# Antibody substitutions against a bacterial nucleotidyl transferase domain protein

The target was a bacterial polymerase nucleotidyl transferase domain-containing protein.

Target sequence: MLYDVLQEKRDLILKIADDHGIYNVRVFGSVARHEDGPTSDLDLLVEFEKDRSLFDLVRFKQEIEDILGIKVDVVTENAIHWGMKEDVVNGAIQL

Starting antibody Fv, numbered sequentially along each chain: VH: QVELVQSGAEVKKPGESLKISCKGSGYRFTYYDIGWVRQAPGKGLEWMGIISPFDGNTRYSPSFQGQVTISADKSISTAYLQWSSLKASDTAMYYCARYRGLYIKSYIAYWGQGTLVTVSS VL: DIALTQPASVSGSPGQSITISCTGTSSDVERYGYVSWYQQHPGKAPKLMIYEDSKRPSGVSNRFSGSKSGNTASLTISGLQAEDEADYYCSSFVSDGKSDVFGGGTKLTVL

All structures and binding effects described here were computed, not measured.

## 1. Heavy F54L

For heavy F54L, the model indicated impaired binding to the target. In CDR-H2, Phe54 had rested against target Asp11, Leu12 and Lys15 on a helix. Leucine kept Asp11 and Leu12 but no longer reached Lys15, suggesting that a broad aromatic ring covered this surface better. Target Asp19 gained a salt bridge to heavy Arg28 and a hydrogen bond to heavy Tyr31, but these did not compensate. The starting design remained the baseline.

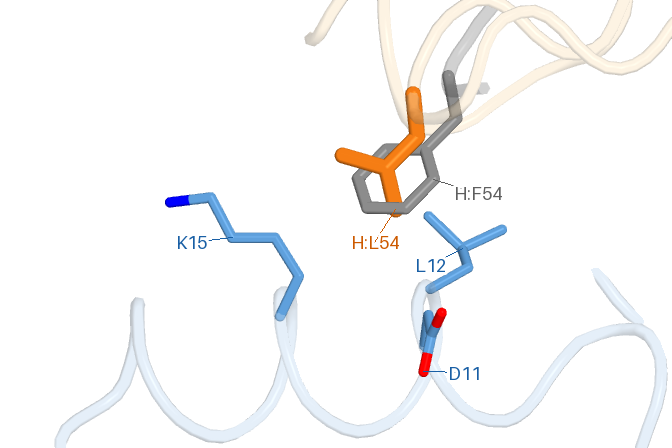
Heavy F54L, with the old side chain in gray, the new one in orange, and target Asp11, Leu12 and Lys15 in blue. These views use one predicted model apiece and draw its polar contacts as dashes; the text follows the consensus of the predictions, so the two can differ.

## 2. Heavy K105W

Heavy K105W was predicted to strengthen binding. Lys105 in CDR-H3 had offered only a hydrogen bond to the backbone of target Pro38. Tryptophan preserved that bond and also settled against target Leu2, Gly69 and Ile70. The indole probably suited the site because it could donate a hydrogen bond while covering nonpolar surface. Nearby, heavy Leu102 gained contact with target Lys9, and heavy Ile104 with target Pro38. This design became the baseline.

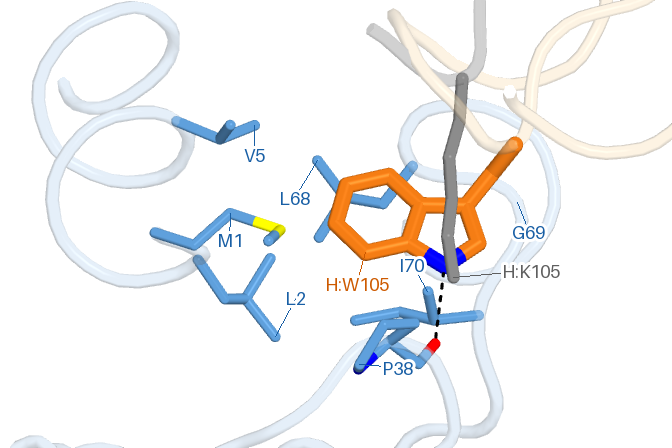
Heavy K105W among target residues including Leu2, Pro38, Gly69 and Ile70.

## 3. Heavy L102Y

The predicted call on heavy L102Y was enhanced binding. In the baseline, this CDR-H3 leucine touched target Lys9 and shared a backbone hydrogen bond with Leu68. Tyrosine lay across target Val5, Glu8, Lys9 and Leu68, formed a hydrogen bond to Glu8, and extended the backbone pairing to Ile67. A ring with a polar tip seemed well matched to this partly nonpolar, partly charged patch. The substitution was carried forward with heavy K105W.

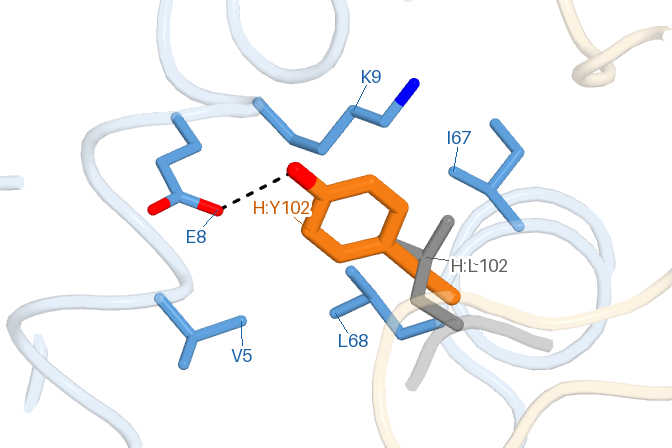
Heavy L102Y with target Val5, Glu8, Lys9, Ile67 and Leu68.

## 4. Light Y34M

The computed expectation was that light Y34M weakened binding. Neither residue at this CDR-L1 position held a lasting contact with the target, so the effect was probably indirect. Light Lys98 lost its salt bridge to target Glu8, while heavy Arg28 and Tyr31 gained polar contacts with target Asp19. These mixed changes did not clearly explain the loss. Tyrosine was kept.

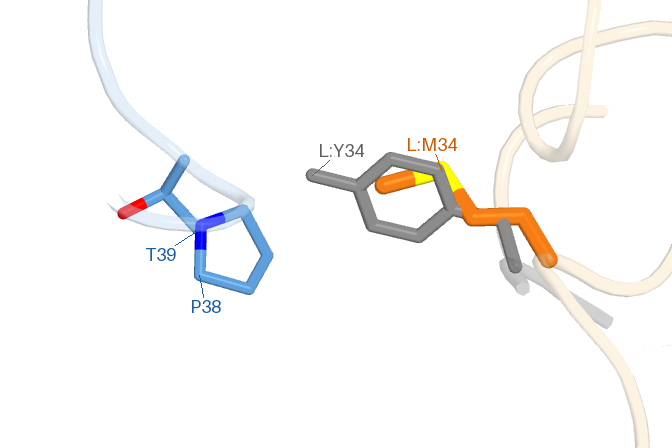
Light Y34M with target Pro38 and Thr39.

## 5. Heavy Y31L + Y102L + Y103F

Binding was modelled for heavy Y31L + Y102L + Y103F, and the result was a large loss relative to the baseline. Tyr31 in CDR-H1 had covered target Leu12, Ile16 and Ile67, and Tyr103 in CDR-H3 had touched target Val5. The variant could not be placed reliably on the target, leaving its contacts unknown. Undoing the favorable tyrosine at heavy 102 plausibly contributed, but the substitutions could not be judged separately. None was retained.

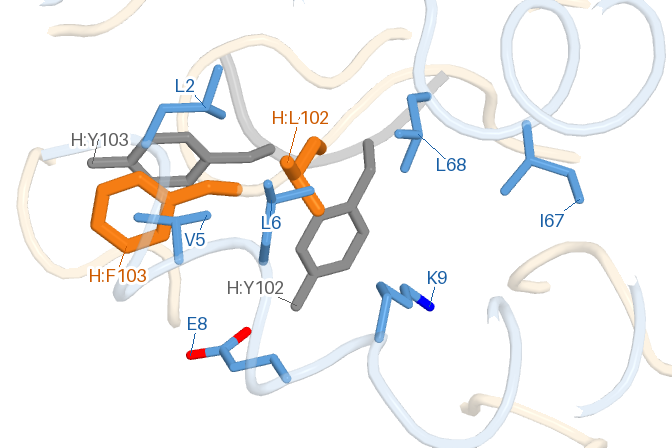
Heavy Y102L + Y103F with target residues including Val5, Glu8, Lys9 and Leu68.

## 6. Heavy G101N

Owing to heavy G101N, the modelled complex weakened greatly. Gly101 in CDR-H3 had made a backbone hydrogen bond to the backbone of target Asp66, and with asparagine no dependable bound arrangement emerged. Glycine allows close approach and backbone angles that other residues disfavor, and either property may have been needed here. The baseline stood.

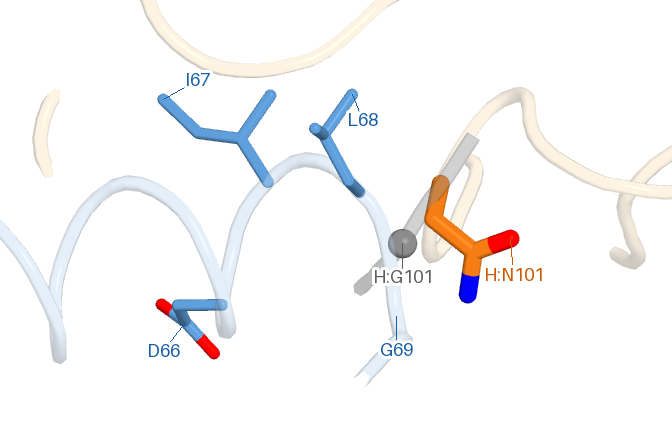
Heavy G101N beside target Asp66, Ile67, Leu68 and Gly69.

## 7. Heavy T30S + S52K + F54I

Model output for heavy T30S + S52K + F54I showed severely impaired binding. In the baseline, Thr30 in CDR-H1 only grazed target Leu12. In CDR-H2, Ser52 hydrogen-bonded to target Lys9, and Phe54 covered target Asp11, Leu12 and Lys15. The variant's placement was too uncertain to read contacts from. A lysine near target Lys9 could have been repelled, and losing the ring at heavy 54 had hurt before, but neither cause was isolated here. The design was set aside.

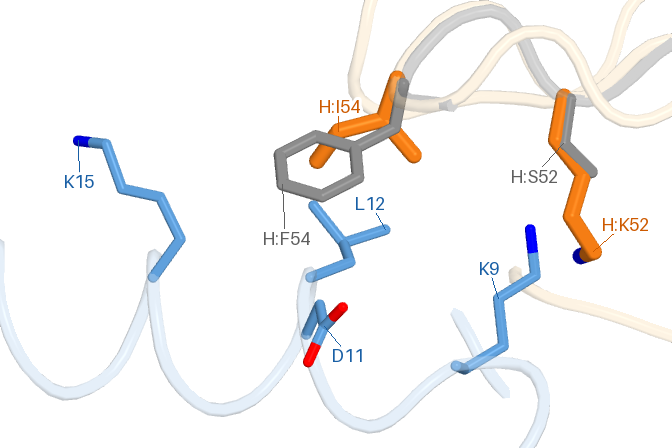
Heavy S52K + F54I, overlaid on the baseline's pose, with target Lys9, Asp11, Leu12 and Lys15.

## 8. Heavy G101K

Heavy G101K sharply weakened predicted binding. Lysine might in principle have paired with target Asp66, but the glycine's bond to that residue ran between backbones, and the variant found no convincing position on the target. As with asparagine, crowding or a changed loop shape seemed likely. Glycine stayed.

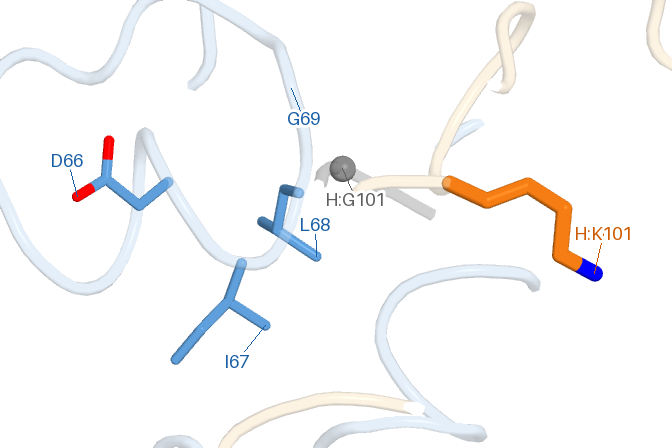
Heavy G101K, overlaid on the baseline's pose, with target Asp66, Ile67, Leu68 and Gly69.

## 9. Heavy Y31R

For heavy Y31R, the predicted call was greatly reduced binding. The tyrosine had sat on a hydrophobic patch formed by target Leu12, Ile16 and Ile67. Arginine kept Ile16 and formed salt bridges with target Asp19 and Glu63, but left Leu12 and Ile67. Charge pairs, which compete with water, apparently could not replace that nonpolar packing. The baseline was unchanged.

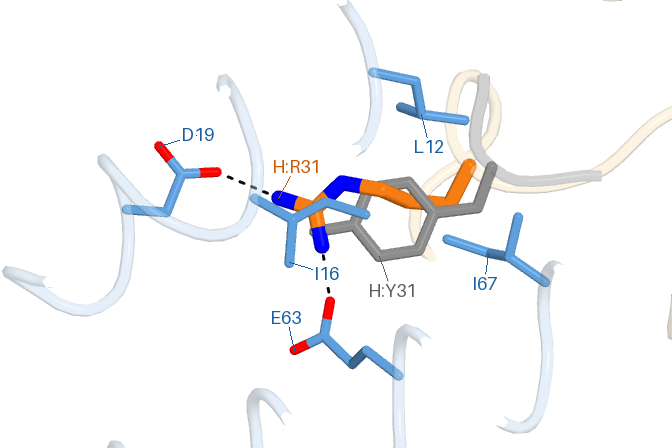
Heavy Y31R with target Leu12, Ile16, Asp19, Glu63 and Ile67.

## 10. Heavy Y102V + light R31G + light K98T

Heavy Y102V + light R31G + light K98T was expected from the modelling to weaken binding substantially. It removed the heavy 102 ring that had spanned target Val5, Glu8, Lys9 and Leu68, along with the CDR-L3 lysine that had paired with target Glu8. Light Arg31 in CDR-L1 had made no persistent contact. No trustworthy complex was obtained, so lost packing and lost Glu8 partners were only possible explanations. The substitutions were dropped.

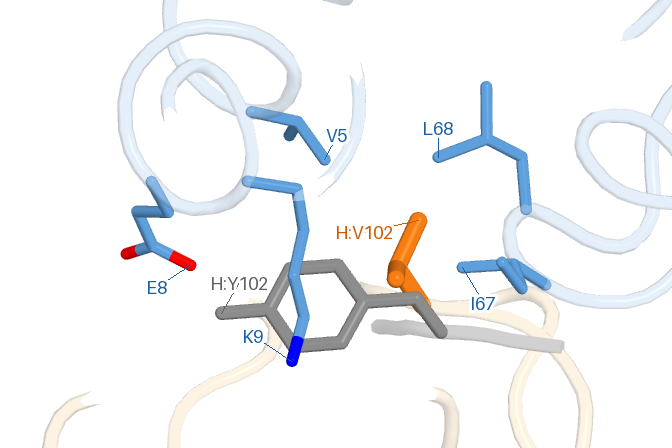
Heavy Y102V with target Val5, Glu8, Lys9, Ile67 and Leu68.

## 11. Heavy Y31I + heavy Y103K + light G97D

When binding was computed for heavy Y31I + heavy Y103K + light G97D, the result was a gain over the baseline. Heavy Ile31 still covered target Leu12, Ile16 and Ile67 and also touched Glu63. Heavy Lys103 exchanged the tyrosine's contact with target Val5 for a salt bridge to Glu8. Light position 97 in CDR-L3 had no stable target contact before or after.

Elsewhere, heavy Arg28 gained a salt bridge to target Asp19, and light Tyr34 a hydrogen bond to the backbone of target Pro38. Heavy Ser52 lost its bond to target Lys9, and target Glu8 lost its packing with heavy Tyr102 and its salt bridge with light Lys98. Keeping the hydrophobic patch covered while giving Glu8 a new partner may have helped, though no single substitution could be credited. All three entered the baseline.

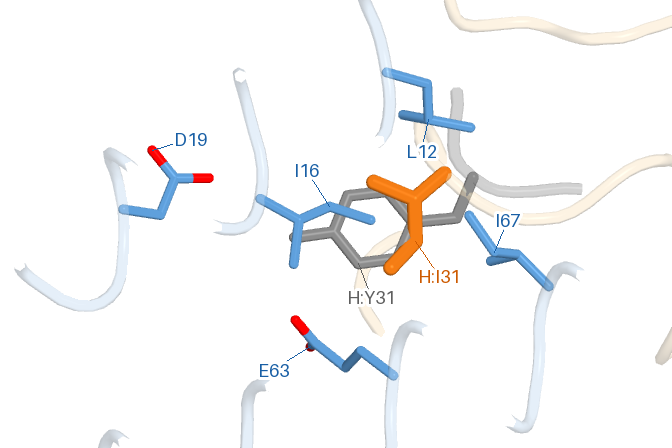
Heavy Y31I with target Leu12, Ile16, Asp19, Glu63 and Ile67.

## 12. Heavy Y102D

With heavy Y102D, the predicted complex weakened. Aspartate kept the contact with target Lys9 and the backbone bond to Leu68, but gave up the tyrosine's packing against Val5 and hydrogen bond to Glu8. It also put a negative charge close to Glu8, so repulsion probably added to the cost. Heavy Ile31 lost contact with target Ile67 as well. Tyrosine was retained.

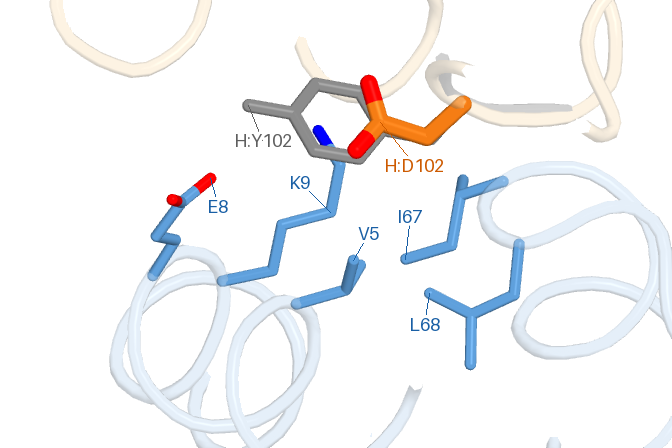
Heavy Y102D with target Val5, Glu8, Lys9, Ile67 and Leu68.

## 13. Heavy G101S

The model reported strongly impaired binding for heavy G101S. Where glycine had paired with the backbone of target Asp66, serine gave no well-defined binding geometry. That even so small a side chain was poorly tolerated suggested a need for glycine itself, and the baseline kept it.

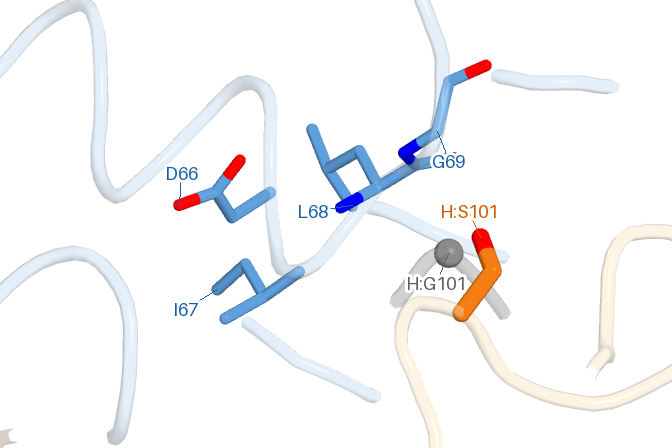
Heavy G101S beside target Asp66, Ile67, Leu68 and Gly69.

## 14. Heavy F54Y

Heavy F54Y left predicted binding about unchanged. Tyrosine covered target Asp11, Leu12 and Lys15 as phenylalanine had, and heavy Ser52 regained its hydrogen bond to target Lys9. Together with the leucine result, this suggested that the ring mattered and the hydroxyl added little. Phenylalanine remained in the baseline.

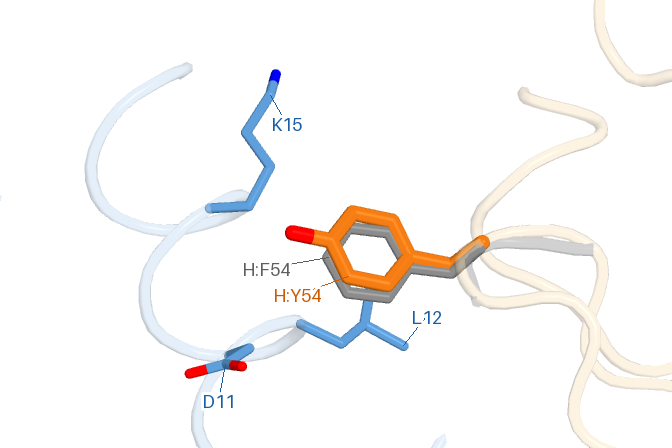
Heavy F54Y with target Asp11, Leu12 and Lys15.

## 15. Heavy G101L

The prediction was that heavy G101L weakened binding severely. The variant had no reliable placement, so the fate of the backbone bond to target Asp66 could not be read. A hydrophobic side chain fared no better than polar or charged ones, despite nearby target Ile67 and Leu68, which again pointed to space or backbone shape. The substitution was not kept.

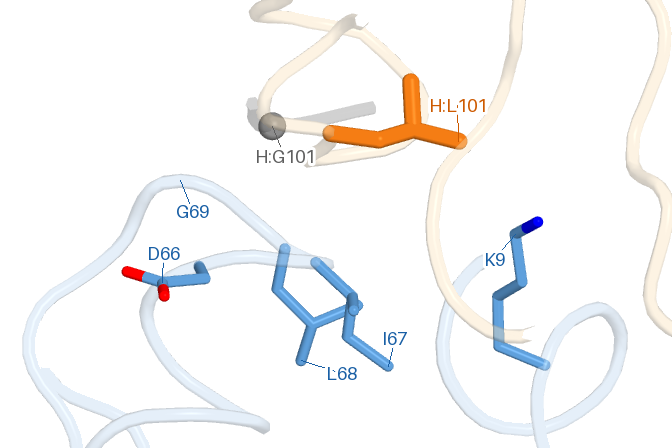
Heavy G101L, overlaid on the baseline's pose, with target Lys9, Asp66, Ile67, Leu68 and Gly69.

## 16. Heavy Y32R

Computed binding for heavy Y32R showed a loss relative to the baseline. Tyr32 in CDR-H1 had hydrogen-bonded to target Asp66 and leaned on Asp66 and Ile67. Arginine stayed against Asp66 and formed a salt bridge with it, but target Ile67 lost contact with both this position and heavy Ile31. Uncovering Ile67 probably outweighed the charge pair and a contact gained between heavy Ile104 and target Pro38. Tyrosine stayed.

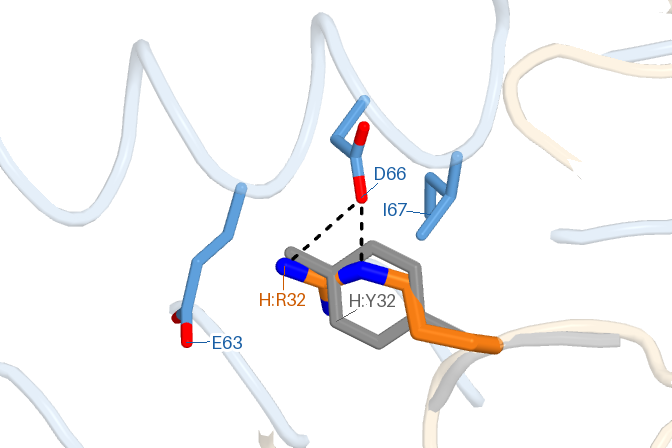
Heavy Y32R with target Glu63, Asp66 and Ile67.

## 17. Heavy D33Q

With heavy D33Q, the modelled complex held about as well as before. Asp33 in CDR-H1 had formed a salt bridge with target Lys9, which glutamine only brushed, while heavy Arg100 gained packing against target Asp66. Either the bridge contributed little or the new contact offset its loss. The baseline kept aspartate.

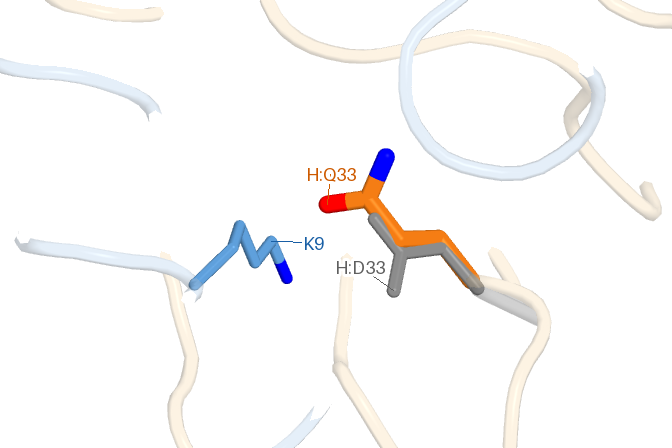
Heavy D33Q with target Lys9.

## Final design and what the predictions favored

Design 11 was the best overall, with far better predicted binding than the start and a confidently modelled interface. It carried heavy Y31I + L102Y + Y103K + K105W and light G97D.

Final sequence: VH: QVELVQSGAEVKKPGESLKISCKGSGYRFTIYDIGWVRQAPGKGLEWMGIISPFDGNTRYSPSFQGQVTISADKSISTAYLQWSSLKASDTAMYYCARYRGYKIWSYIAYWGQGTLVTVSS VL: DIALTQPASVSGSPGQSITISCTGTSSDVERYGYVSWYQQHPGKAPKLMIYEDSKRPSGVSNRFSGSKSGNTASLTISGLQAEDEADYYCSSFVSDDKSDVFGGGTKLTVL

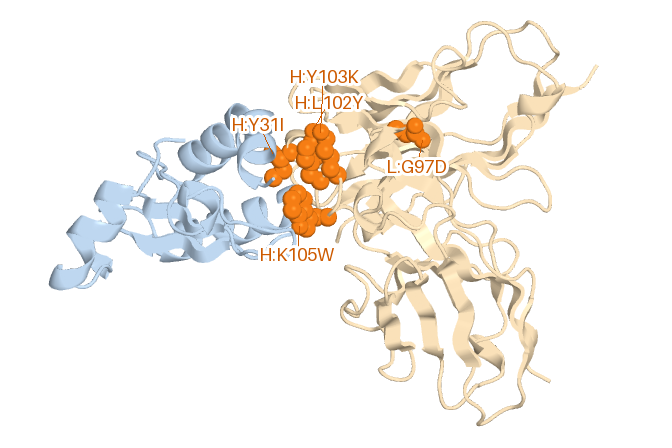
The whole final complex, with the target in pale blue, the binder in pale orange, and side chains that differ from the start as orange spheres.

The predictions favored an interface carried mainly by the heavy chain. In CDR-H3, they preferred glycine at 101 against the backbone of target Asp66, tyrosine at 102 reaching target Val5, Glu8 and Lys9, and tryptophan at 105 covering target Met1, Leu2, Val5, Gly69 and Ile70 while bonding to the Pro38 backbone. Heavy Lys103 paired with target Glu8, although its support came only from a combined design.

Outside that loop, they favored a hydrophobic side chain at heavy 31 over target Leu12, Ile16 and Ile67, tyrosine at heavy 32, either phenylalanine or tyrosine at heavy 54, and tyrosine over methionine at light 34. Salt bridges from heavy Arg28 to target Asp19 and Glu63, and from heavy Arg100 to target Asp66, accompanied this packing but were not tested directly. The bridge from heavy Asp33 appeared replaceable.

The predictions disfavored every replacement tried for heavy Gly101, smaller or acidic residues at heavy 102, and trading nonpolar packing at heavy 31 or 32 for arginine salt bridges.